# Fitting a nanobody to the surface of PncC

Nicotinamide-nucleotide amidohydrolase PncC poses a problem of mixed chemistry. The site combines hydrophobic helix surfaces, exposed backbone, and charged side chains of both signs. A binder has to cover the greasy parts while repaying any polar group it deprives of water. Here the binder is a nanobody, and all structures and outcomes are computed predictions, with nothing measured in an assay.

Target sequence: MNIPMQAVSFLTSRGLKLATAESCTGGQIASYLASVPGSGACLDVGFVSYSPSGKAGFLGVRRTTMEQFGLTSEEVAHEMAEGVLRQEGCCADVAVSNTGLADAAPEGGPPAGTQCFAWSFRTRNGELLTFTETRLFPGDRNEVRSAAALYALSRIEHYFDRLPRTQREHSQRTSP

Starting nanobody: EVQLVESGGGLVQAGGSLRLSCVASGITIEYSLLAWYRQPPGNERDWVATIIDDLISYADSVKGRFTVSRDNAKNTLYLQMNSLEPEDTATYYCWDNDEDIWGQGTLVTVSS

Backbone model:
């Protein structure tokens, strides 16, 4: 697999550490990255937060956000990614989050296969800058989950390059 | 600028085969999520297949008959279509999910 290797190469070449906050992908983002030799230099921590209580209790996702936008939303993905980076003791510089629907959709909600993502970056000022996407993945449950996990890794560099130049220079790792 | 250019369409008899090509520029297809779609005459575009890294997914209607492959050195995506049926008649499009870019399409006509 080339995408995980490229992600490790990118992260290590920039001295960046990744954290993950996964729901639908079920830990596959972290697992794909970890499959690459040397990934221990850039993989910090991964959370799998499947339930609303897990998202709220461990990642600080607001219950009002989940109620207002639903679990499969860019707003929930945003709070999951930033929530990981705000954890006391987190040494990561970037977080990737996923929340989505693999094979079933509630009436009136997004269609099955809808995946929401966030990529959140810790900047020189200590602020978090976050990008989000919604994408529809066709295929069966496990095809959707695996494709979404690889997609999440494939976009890290893309969004890093969209940070303002002065925000991209990582000067110090923030201590908890 | 991202561009996708499909080719290889044509007229073929039922039971025949065709291979479509999609040449990409402005992206590196090795790391992109790419798909084939088709639009039958007078109908909406239908999903055919998706490729990301080593993972390939197919619509049920083409499983076992169509095969996606990629040549990274040529930056080209392929669709091998075997055991063609008249229902496969459509304009076939290559799509780059990352930039939301479509090719111009290539017409496949399957005669009975």
């Amino acid at each position: 697999m080339n995408i995980p290797m490229q992600a490790v190469s990118f992260l290590t070449s920039r001295g960046l550490k990744l954290a993950t906050a996964e729901s639908c992908t079920g830990g596959q983002i972290a697992s794909y990255l970890a499959s690459v030799p040397g990934s221990g230099a850039c993989l910090d921590v991964g959370f799998v937060s499947y339930s609303p209580s897990g998202k709220a209790g461990f990642l600080g996702v607001r219950r009002t956000t989940m109620e207002q936008f639903g679990l499969t939303s860019e707003e929930v993905a945003h709070e999951m990614a930033e929530g990981v980076l705000r954890q006391e003791g987190c040494c990561a510089d970037v977080a990737v989050s996923n929340t989505g629907l693999a094979d079933a959709a509630p009436e009136g909600g997004p269609p099955a296969g809808t995946q929401c993502f966030a990529w959140s970056f810790r900047t020189r000022n200590g602020e978090l800058l976050t990008f989000t996407e919604t994408r529809l993945f066709p295929g069966d449950r496990n095809e959707v989950r695996s494709a979404a996990a690889l997609y999440a890794l494939s976009r890290i560099e893309h969004y890093f390059d969209r940070l303002p130049r002065t925000q991209r220079e990582h000067s110090q790792r923030t201590s908890p | 600028e991202v561009q996708l250019v499909e080719s290889g369409g044509g007229l073929v008899q039922a039971g025949g085969s065709l291979r479509l090509s999609c040449v990409a520029s402005g992206i590196t297809i090795e790391y992109s999520l790419l798909a084939w779609y088709r639009q039958p005459p007078g109908n909406e575009r239908d999903w055919v297949a998706t490729i990301i890294d080593d993972l390939i997914s197919y619509a049920d209607s083409v499983k076992g008959r169509f095969t996606v492959s990629r040549d990274n050195a040529k930056n080209t995506l392929y669709l091998q279509m075997n055991s063609l049926e008249p229902e496969d008649t459509a304009t076939y499009y290559c799509w780059d999910n990352d930039e939301d870019i479509w090719g111009q399409g290539t017409l496949v006509t399957v005669s009975s």

Numbering runs sequentially along each chain, without an antibody scheme. Mutations are always in the nanobody, and each variant is built on and compared with the incumbent, the best design so far.

## 1. D54G+S57T

In CDR2, D54 rests against the target's M1 and S57 against its E143. What happens when the first loses its side chain and the second gains a methyl?

The pair is predicted to destabilize the complex greatly. T57 still meets E143, but G54 has no lasting contact, and the binder's L55 trades target M1 for A147. A looser hold on the target's N-terminus may be the cost, though neither mutation is tested alone.

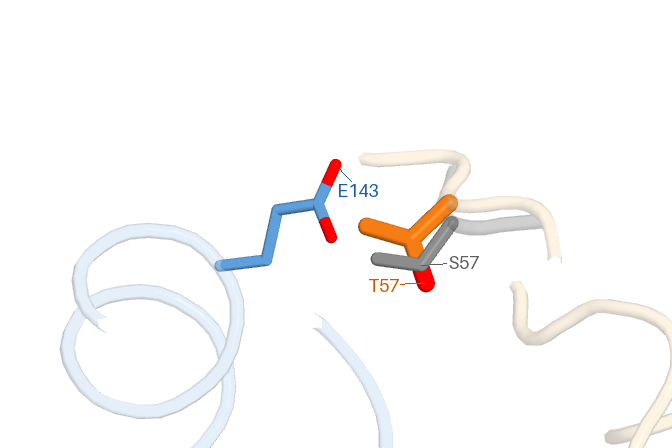
S57T beside target E143, with the old side chain in gray, the new one in orange and the target in blue. Dashes in these pictures mark polar contacts in a single prediction; the description keeps to bonds found in a majority of the models.

## 2. L33V

L33 in CDR1 lies against two aromatic rings of the target, F137 and Y151. How does the shorter valine fare?

A large destabilization is predicted. V33 keeps Y151 but no longer reaches F137. The lost contact could matter, but so could valine's branching close to the backbone, which may fit poorly here.

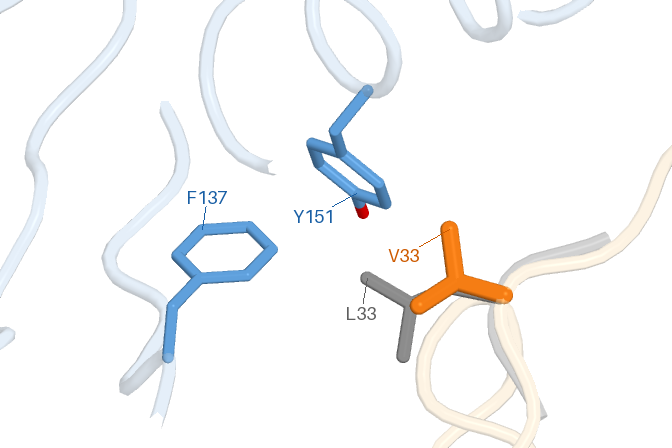
L33V with target F137 and Y151.

## 3. D98T

D98 in CDR3 only grazes the target's R135, Y151 and R155. What comes of replacing its carboxylate with a small neutral group?

D98T is predicted to stabilize the complex greatly and makes the new incumbent. T98 settles against Y151 and R155, and its backbone hydrogen-bonds to R135. The binder's N97 gains a hydrogen bond to the backbone of target L136, while D54 swaps its packing against target M1 for a bond to that residue's backbone. Threonine probably sits beside the ring more easily than a strongly hydrated aspartate, letting the loop draw close.

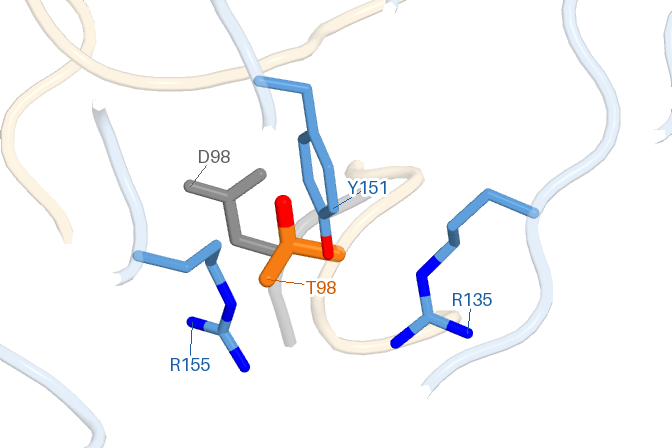
D98T among target R135, Y151 and R155.

## 4. T98E+E99D

T98 touches the target's Y151 and R155 and bonds through its backbone to R135, while E99 just brushes R155. What does a glutamate followed by a shorter acid do here?

The prediction is a less stable complex. E98 forms a salt bridge with R155 and retains the Y151 and R135 interactions. However, D99 has no persistent contact, and the binder's N97 loses its bond to target L136. The bridge apparently fails to cover the costs, which cannot be divided between the mutations.

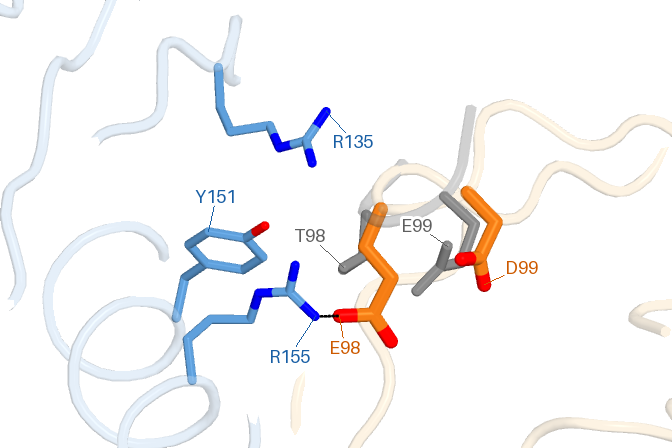
T98E+E99D near target R135, Y151 and R155.

## 5. L33N

L33 still leans on the target's F137 and Y151. What if it becomes asparagine, similar in shape but polar?

Predicted stability is about the same, so the incumbent stays. N33 only skims both rings, and the binder's D54 regains its packing against target M1. Close contact with F137 therefore seems dispensable, at least with T98 present. The contacts do not explain why valine fares so much worse in the starting design.

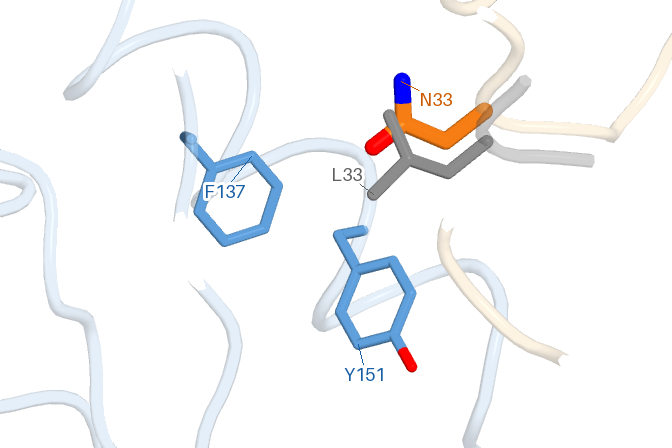
L33N with target F137 and Y151.

## 6. D53V

D53 in CDR2 nestles against the target's M1, N2 and I3 and hydrogen-bonds to the backbone of N2 and I3. How does a hydrophobic side chain of similar size compare?

Valine is predicted to destabilize the complex severely. The variant cannot be placed reliably on the target, so its contacts are unknown. N2 and I3 begin a helix, where backbone NH groups lack partners. Aspartate probably caps them, which valine cannot do.

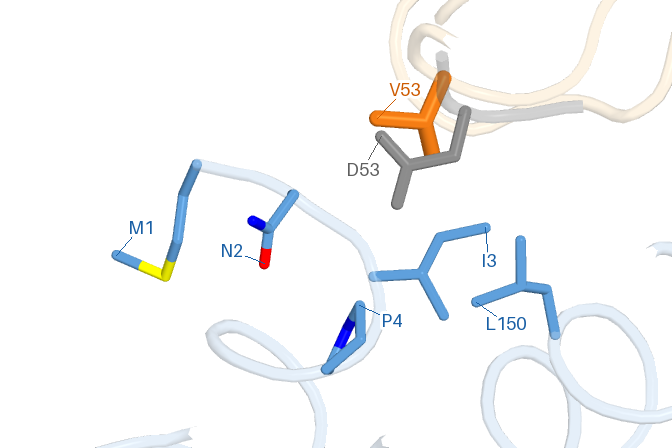
D53V beside target M1, N2, I3, P4 and L150.

## 7. I56K

I56 in CDR2 has no regular contact with the target. What is the effect of a lysine there?

The mutation is predicted to stabilize the complex, and the incumbent now carries D98T+I56K. K56 comes only fleetingly near target E143, while the binder's N97 exchanges its bond to target L136 for one from its own backbone to R135. Long-range attraction to E143 or removal of an exposed hydrophobic group could help, but the contacts settle neither.

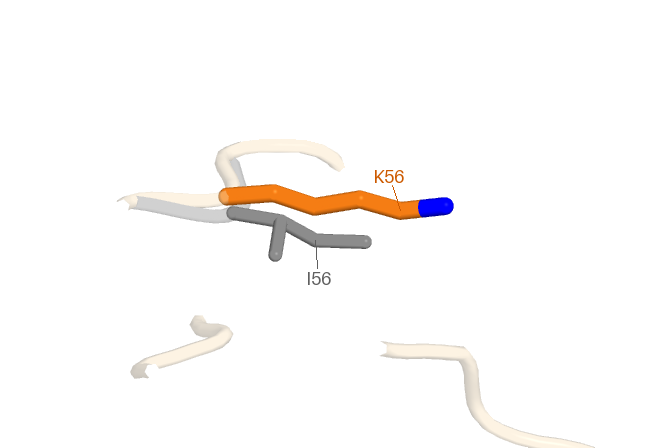
I56K, with no target residue close enough to be drawn.

## 8. D53G

D53 covers the target's M1, N2 and I3 and bonds to the backbone of the latter two. What follows from removing its side chain?

The complex is predicted to be destabilized. G53 makes only glancing contact with I3, and those hydrogen bonds vanish. The binder's L55 picks up target A147, while N97 loses its backbone bond to target R135. Glycine probably forfeits the helix cap without putting a nonpolar group in its place, which could make it less damaging than valine.

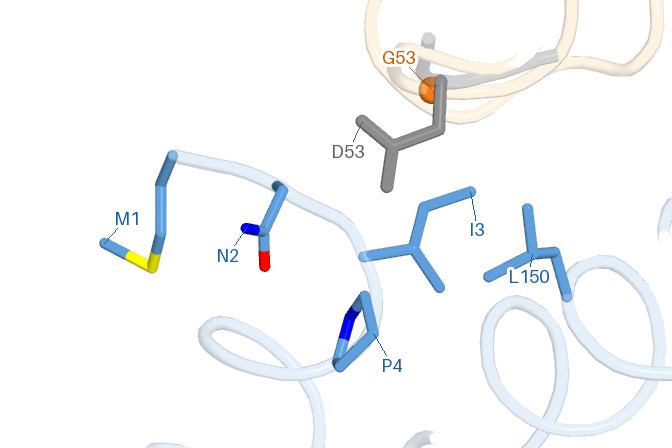
D53G beside target M1, N2, I3, P4 and L150.

## 9. I52T

I52 in CDR2 sits among the target's I3, A147, L150 and Y151. How does threonine, also branched but smaller and polar, suit this patch?

Predicted stability falls sharply, and no dependable binding arrangement emerges. The likely explanation is that threonine underfills a hydrophobic hollow between helices and brings a hydroxyl into surroundings with little to offer it.

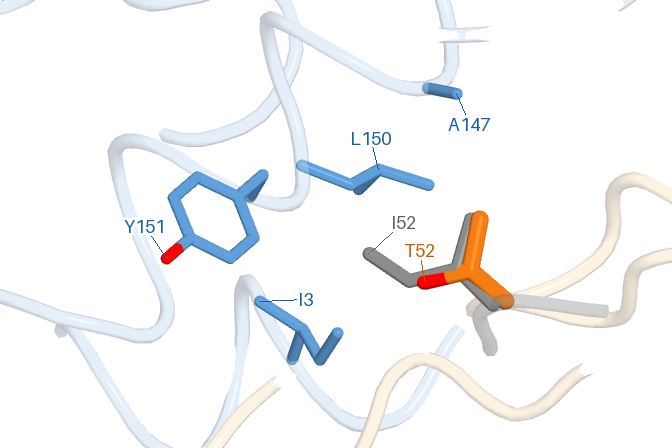
I52T laid onto the earlier design's pose, with target I3, A147, L150 and Y151.

## 10. E30T+S57R

E30 in CDR1 hydrogen-bonds to the target's N2, and S57 lies against its E143. What results from shortening the first and making the second basic?

Together they are predicted to destabilize the complex strongly. R57 forms a salt bridge with E143, but T30 loses hold of N2. The binder's N97 also shifts its bonding from target R135 to L136. The missing N2 bond or arginine's bulk could be responsible, and this variant cannot separate them.

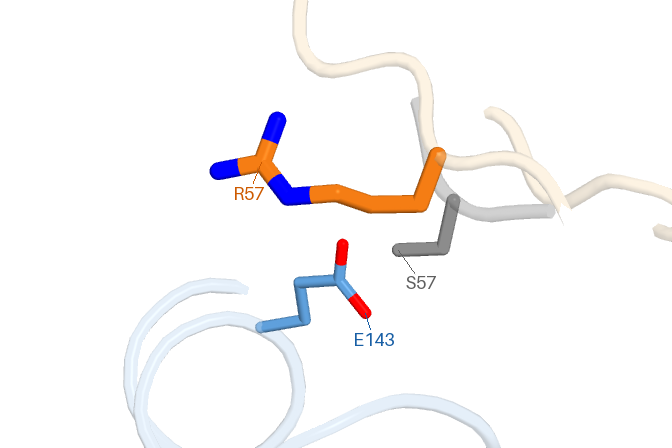
S57R with target E143.

## 11. T98L

In the incumbent, T98 rests on the target's Y151 and R155. What does the larger, wholly nonpolar leucine do?

Leucine is predicted to destabilize the complex. It keeps R155 but loses Y151, so added hydrophobic bulk brings no added contact. The position seems to suit a compact side chain.

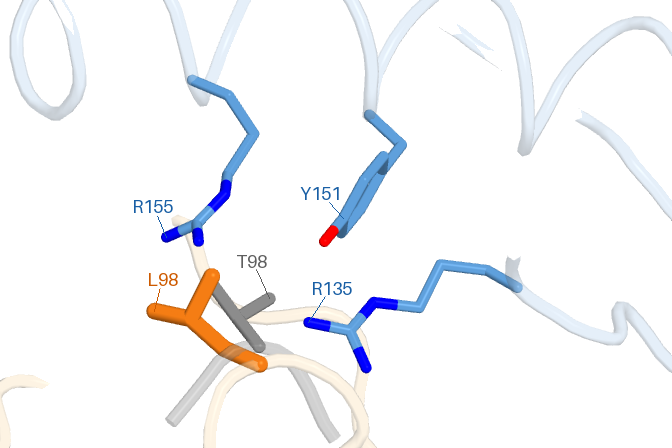
T98L among target R135, Y151 and R155.

## 12. T98E

T98 lies against the target's Y151 and positively charged R155. How does glutamate behave with E99 left unchanged?

The predicted destabilization is large. E98 touches both residues and forms a salt bridge with R155, while the binder's N97 loses its backbone bond to target R135. Stripping water from the carboxylate may cost more than the bridge returns. Both acids tried here fare worse than threonine, despite the nearby arginines.

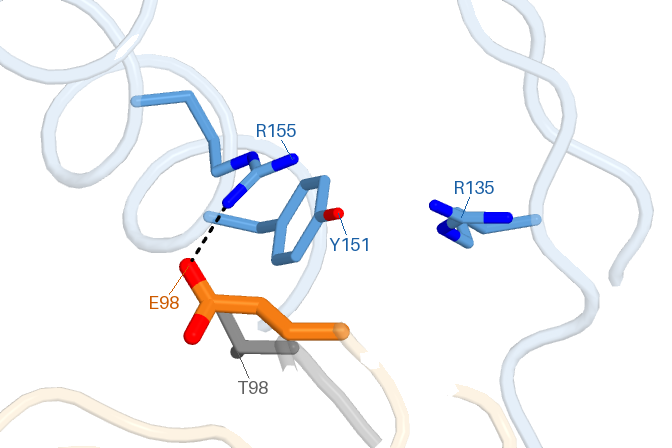
T98E among target R135, Y151 and R155.

## 13. I52M

I52 fills the space bounded by the target's I3, A147, L150 and Y151. What changes with the flexible, unbranched methionine?

The variant is predicted to destabilize the complex. M52 reaches the same partners, and the binder's N97 moves its bonding from target R135 to L136. The contacts alone do not account for the loss, though methionine may pay more to be held still. Considered alongside threonine, it suggests that both hydrophobicity and shape matter.

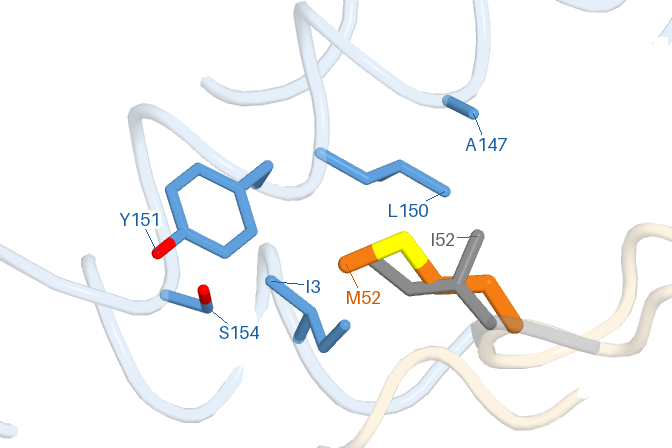
I52M with target I3, A147, L150, Y151 and S154.

## 14. Y31F+L33N

In CDR1, Y31 lies across the target's N2, I3 and Q6, and L33 now touches only its F137. What happens when one sheds a hydroxyl and the other turns polar?

The pair leaves predicted stability essentially unchanged and is not carried forward. F31 keeps all of tyrosine's partners, N33 lightly brushes target F137 and Y151, and the binder's N97 gains a bond to the backbone of target L136. Since L33N alone is also neutral in an earlier incumbent, the hydroxyl probably contributes little.

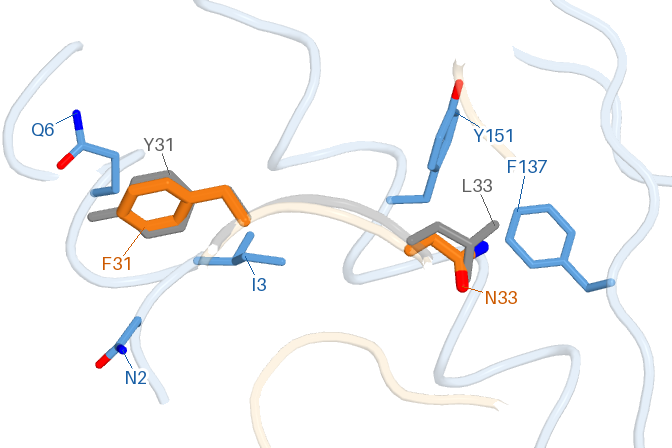
Y31F+L33N with target N2, I3, Q6, F137 and Y151.

## 15. I52M+D53Y

I52 contacts the target's I3, A147, L150 and Y151, while D53 grips its M1, N2 and I3. How does the site respond to methionine and tyrosine side by side?

A steep loss of stability is predicted, and the modelled placement is too uncertain to yield contacts. I52M is unfavorable by itself, and tyrosine probably adds to the damage by replacing the helix-capping carboxylate with a bulky ring.

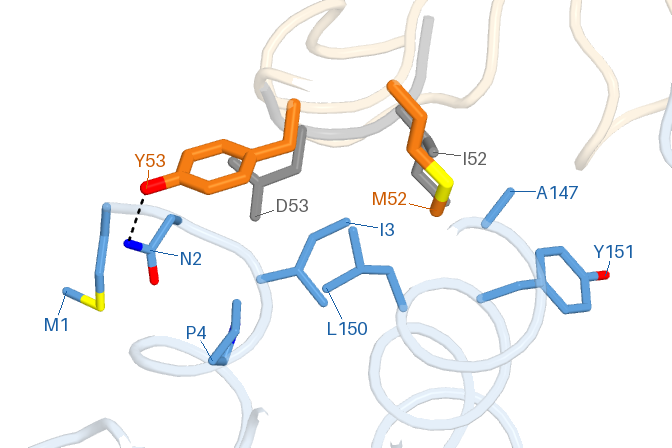
I52M+D53Y with target M1, N2, I3, P4, A147, L150 and Y151.

## 16. Y31S

Y31 spreads over the target's N2, I3 and Q6. What comes of keeping a hydroxyl but removing the ring?

Serine is predicted to destabilize the complex. S31 keeps I3 and hydrogen-bonds to Q6 but gives up N2, while the binder's L55 gains target A147. Given the tolerance of phenylalanine, broad coverage by a ring seems worth more than the new bond.

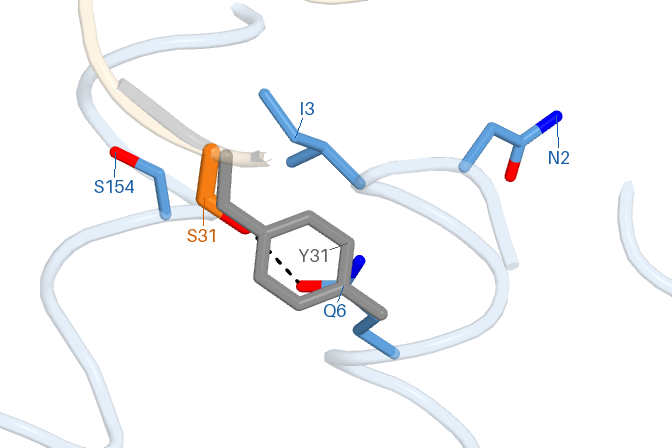
Y31S with target N2, I3, Q6 and S154.

## 17. L33N+D100Q

L33 touches the target's F137, and D100 in CDR3 has no sustained target contact. What does an amide at each position do?

The combination is predicted to stabilize the complex and becomes the incumbent. Q100 lies against target R135, N33 skims F137 and Y151, and the binder's N97 gains a bond to the backbone of target L136. Glutamine's extra reach is a plausible cause, since the other L33N variants are neutral, but D100Q is never tested alone.

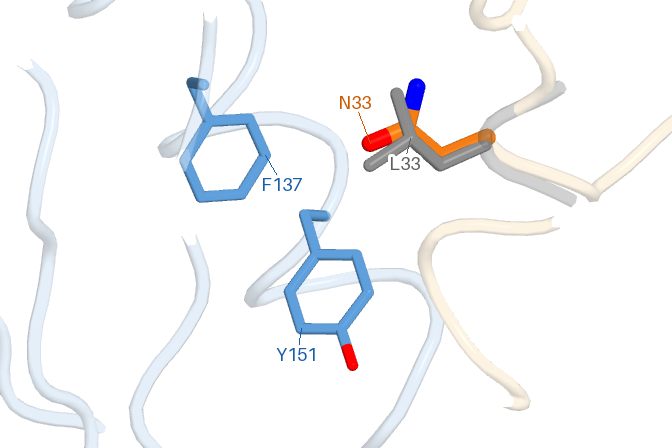
L33N with target F137 and Y151.

## The best design and what PncC wants

The best design carries L33N+I56K+D98T+D100Q. Its interface is modelled with confidence, and its complex is predicted to be far more stable than the starting one.

Final nanobody: EVQLVESGGGLVQAGGSLRLSCVASGITIEYSNLAWYRQPPGNERDWVATIIDDLKSYADSVKGRFTVSRDNAKNTLYLQMNSLEPEDTATYYCWDNTEQIWGQGTLVTVSS

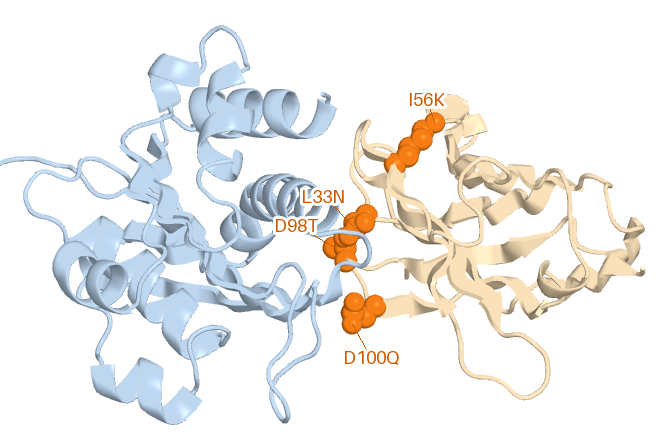
The whole final complex, with the target in pale blue, the binder in pale orange and side chains that differ from the start as orange spheres.

The predictions favor a CDR2 anchored by isoleucine at 52, against the target's I3, A147, L150 and Y151, and by aspartate at 53, bonded to the backbone of its N2 and I3. In CDR1 they favor an aromatic ring at 31. In CDR3 they favor a compact, neutral threonine at 98 against target Y151 and R155, with neighboring N97 bonding to target R135 and L136.

At the edges, lysine is preferred to isoleucine at 56, and glutamine at 100 does well alongside N33. Position 33 accepts leucine or asparagine. E30, D54 and S57 are reasonable to keep, although they are changed only in pairs, and the roles of W47 and L55 go untested.

The predictions argue against threonine or methionine at 52, losing the carboxylate at 53, serine at 31, valine at 33, and acids or leucine at 98. They also caution against judging by charge pairing alone: every variant that adds a salt bridge here is predicted to destabilize the complex.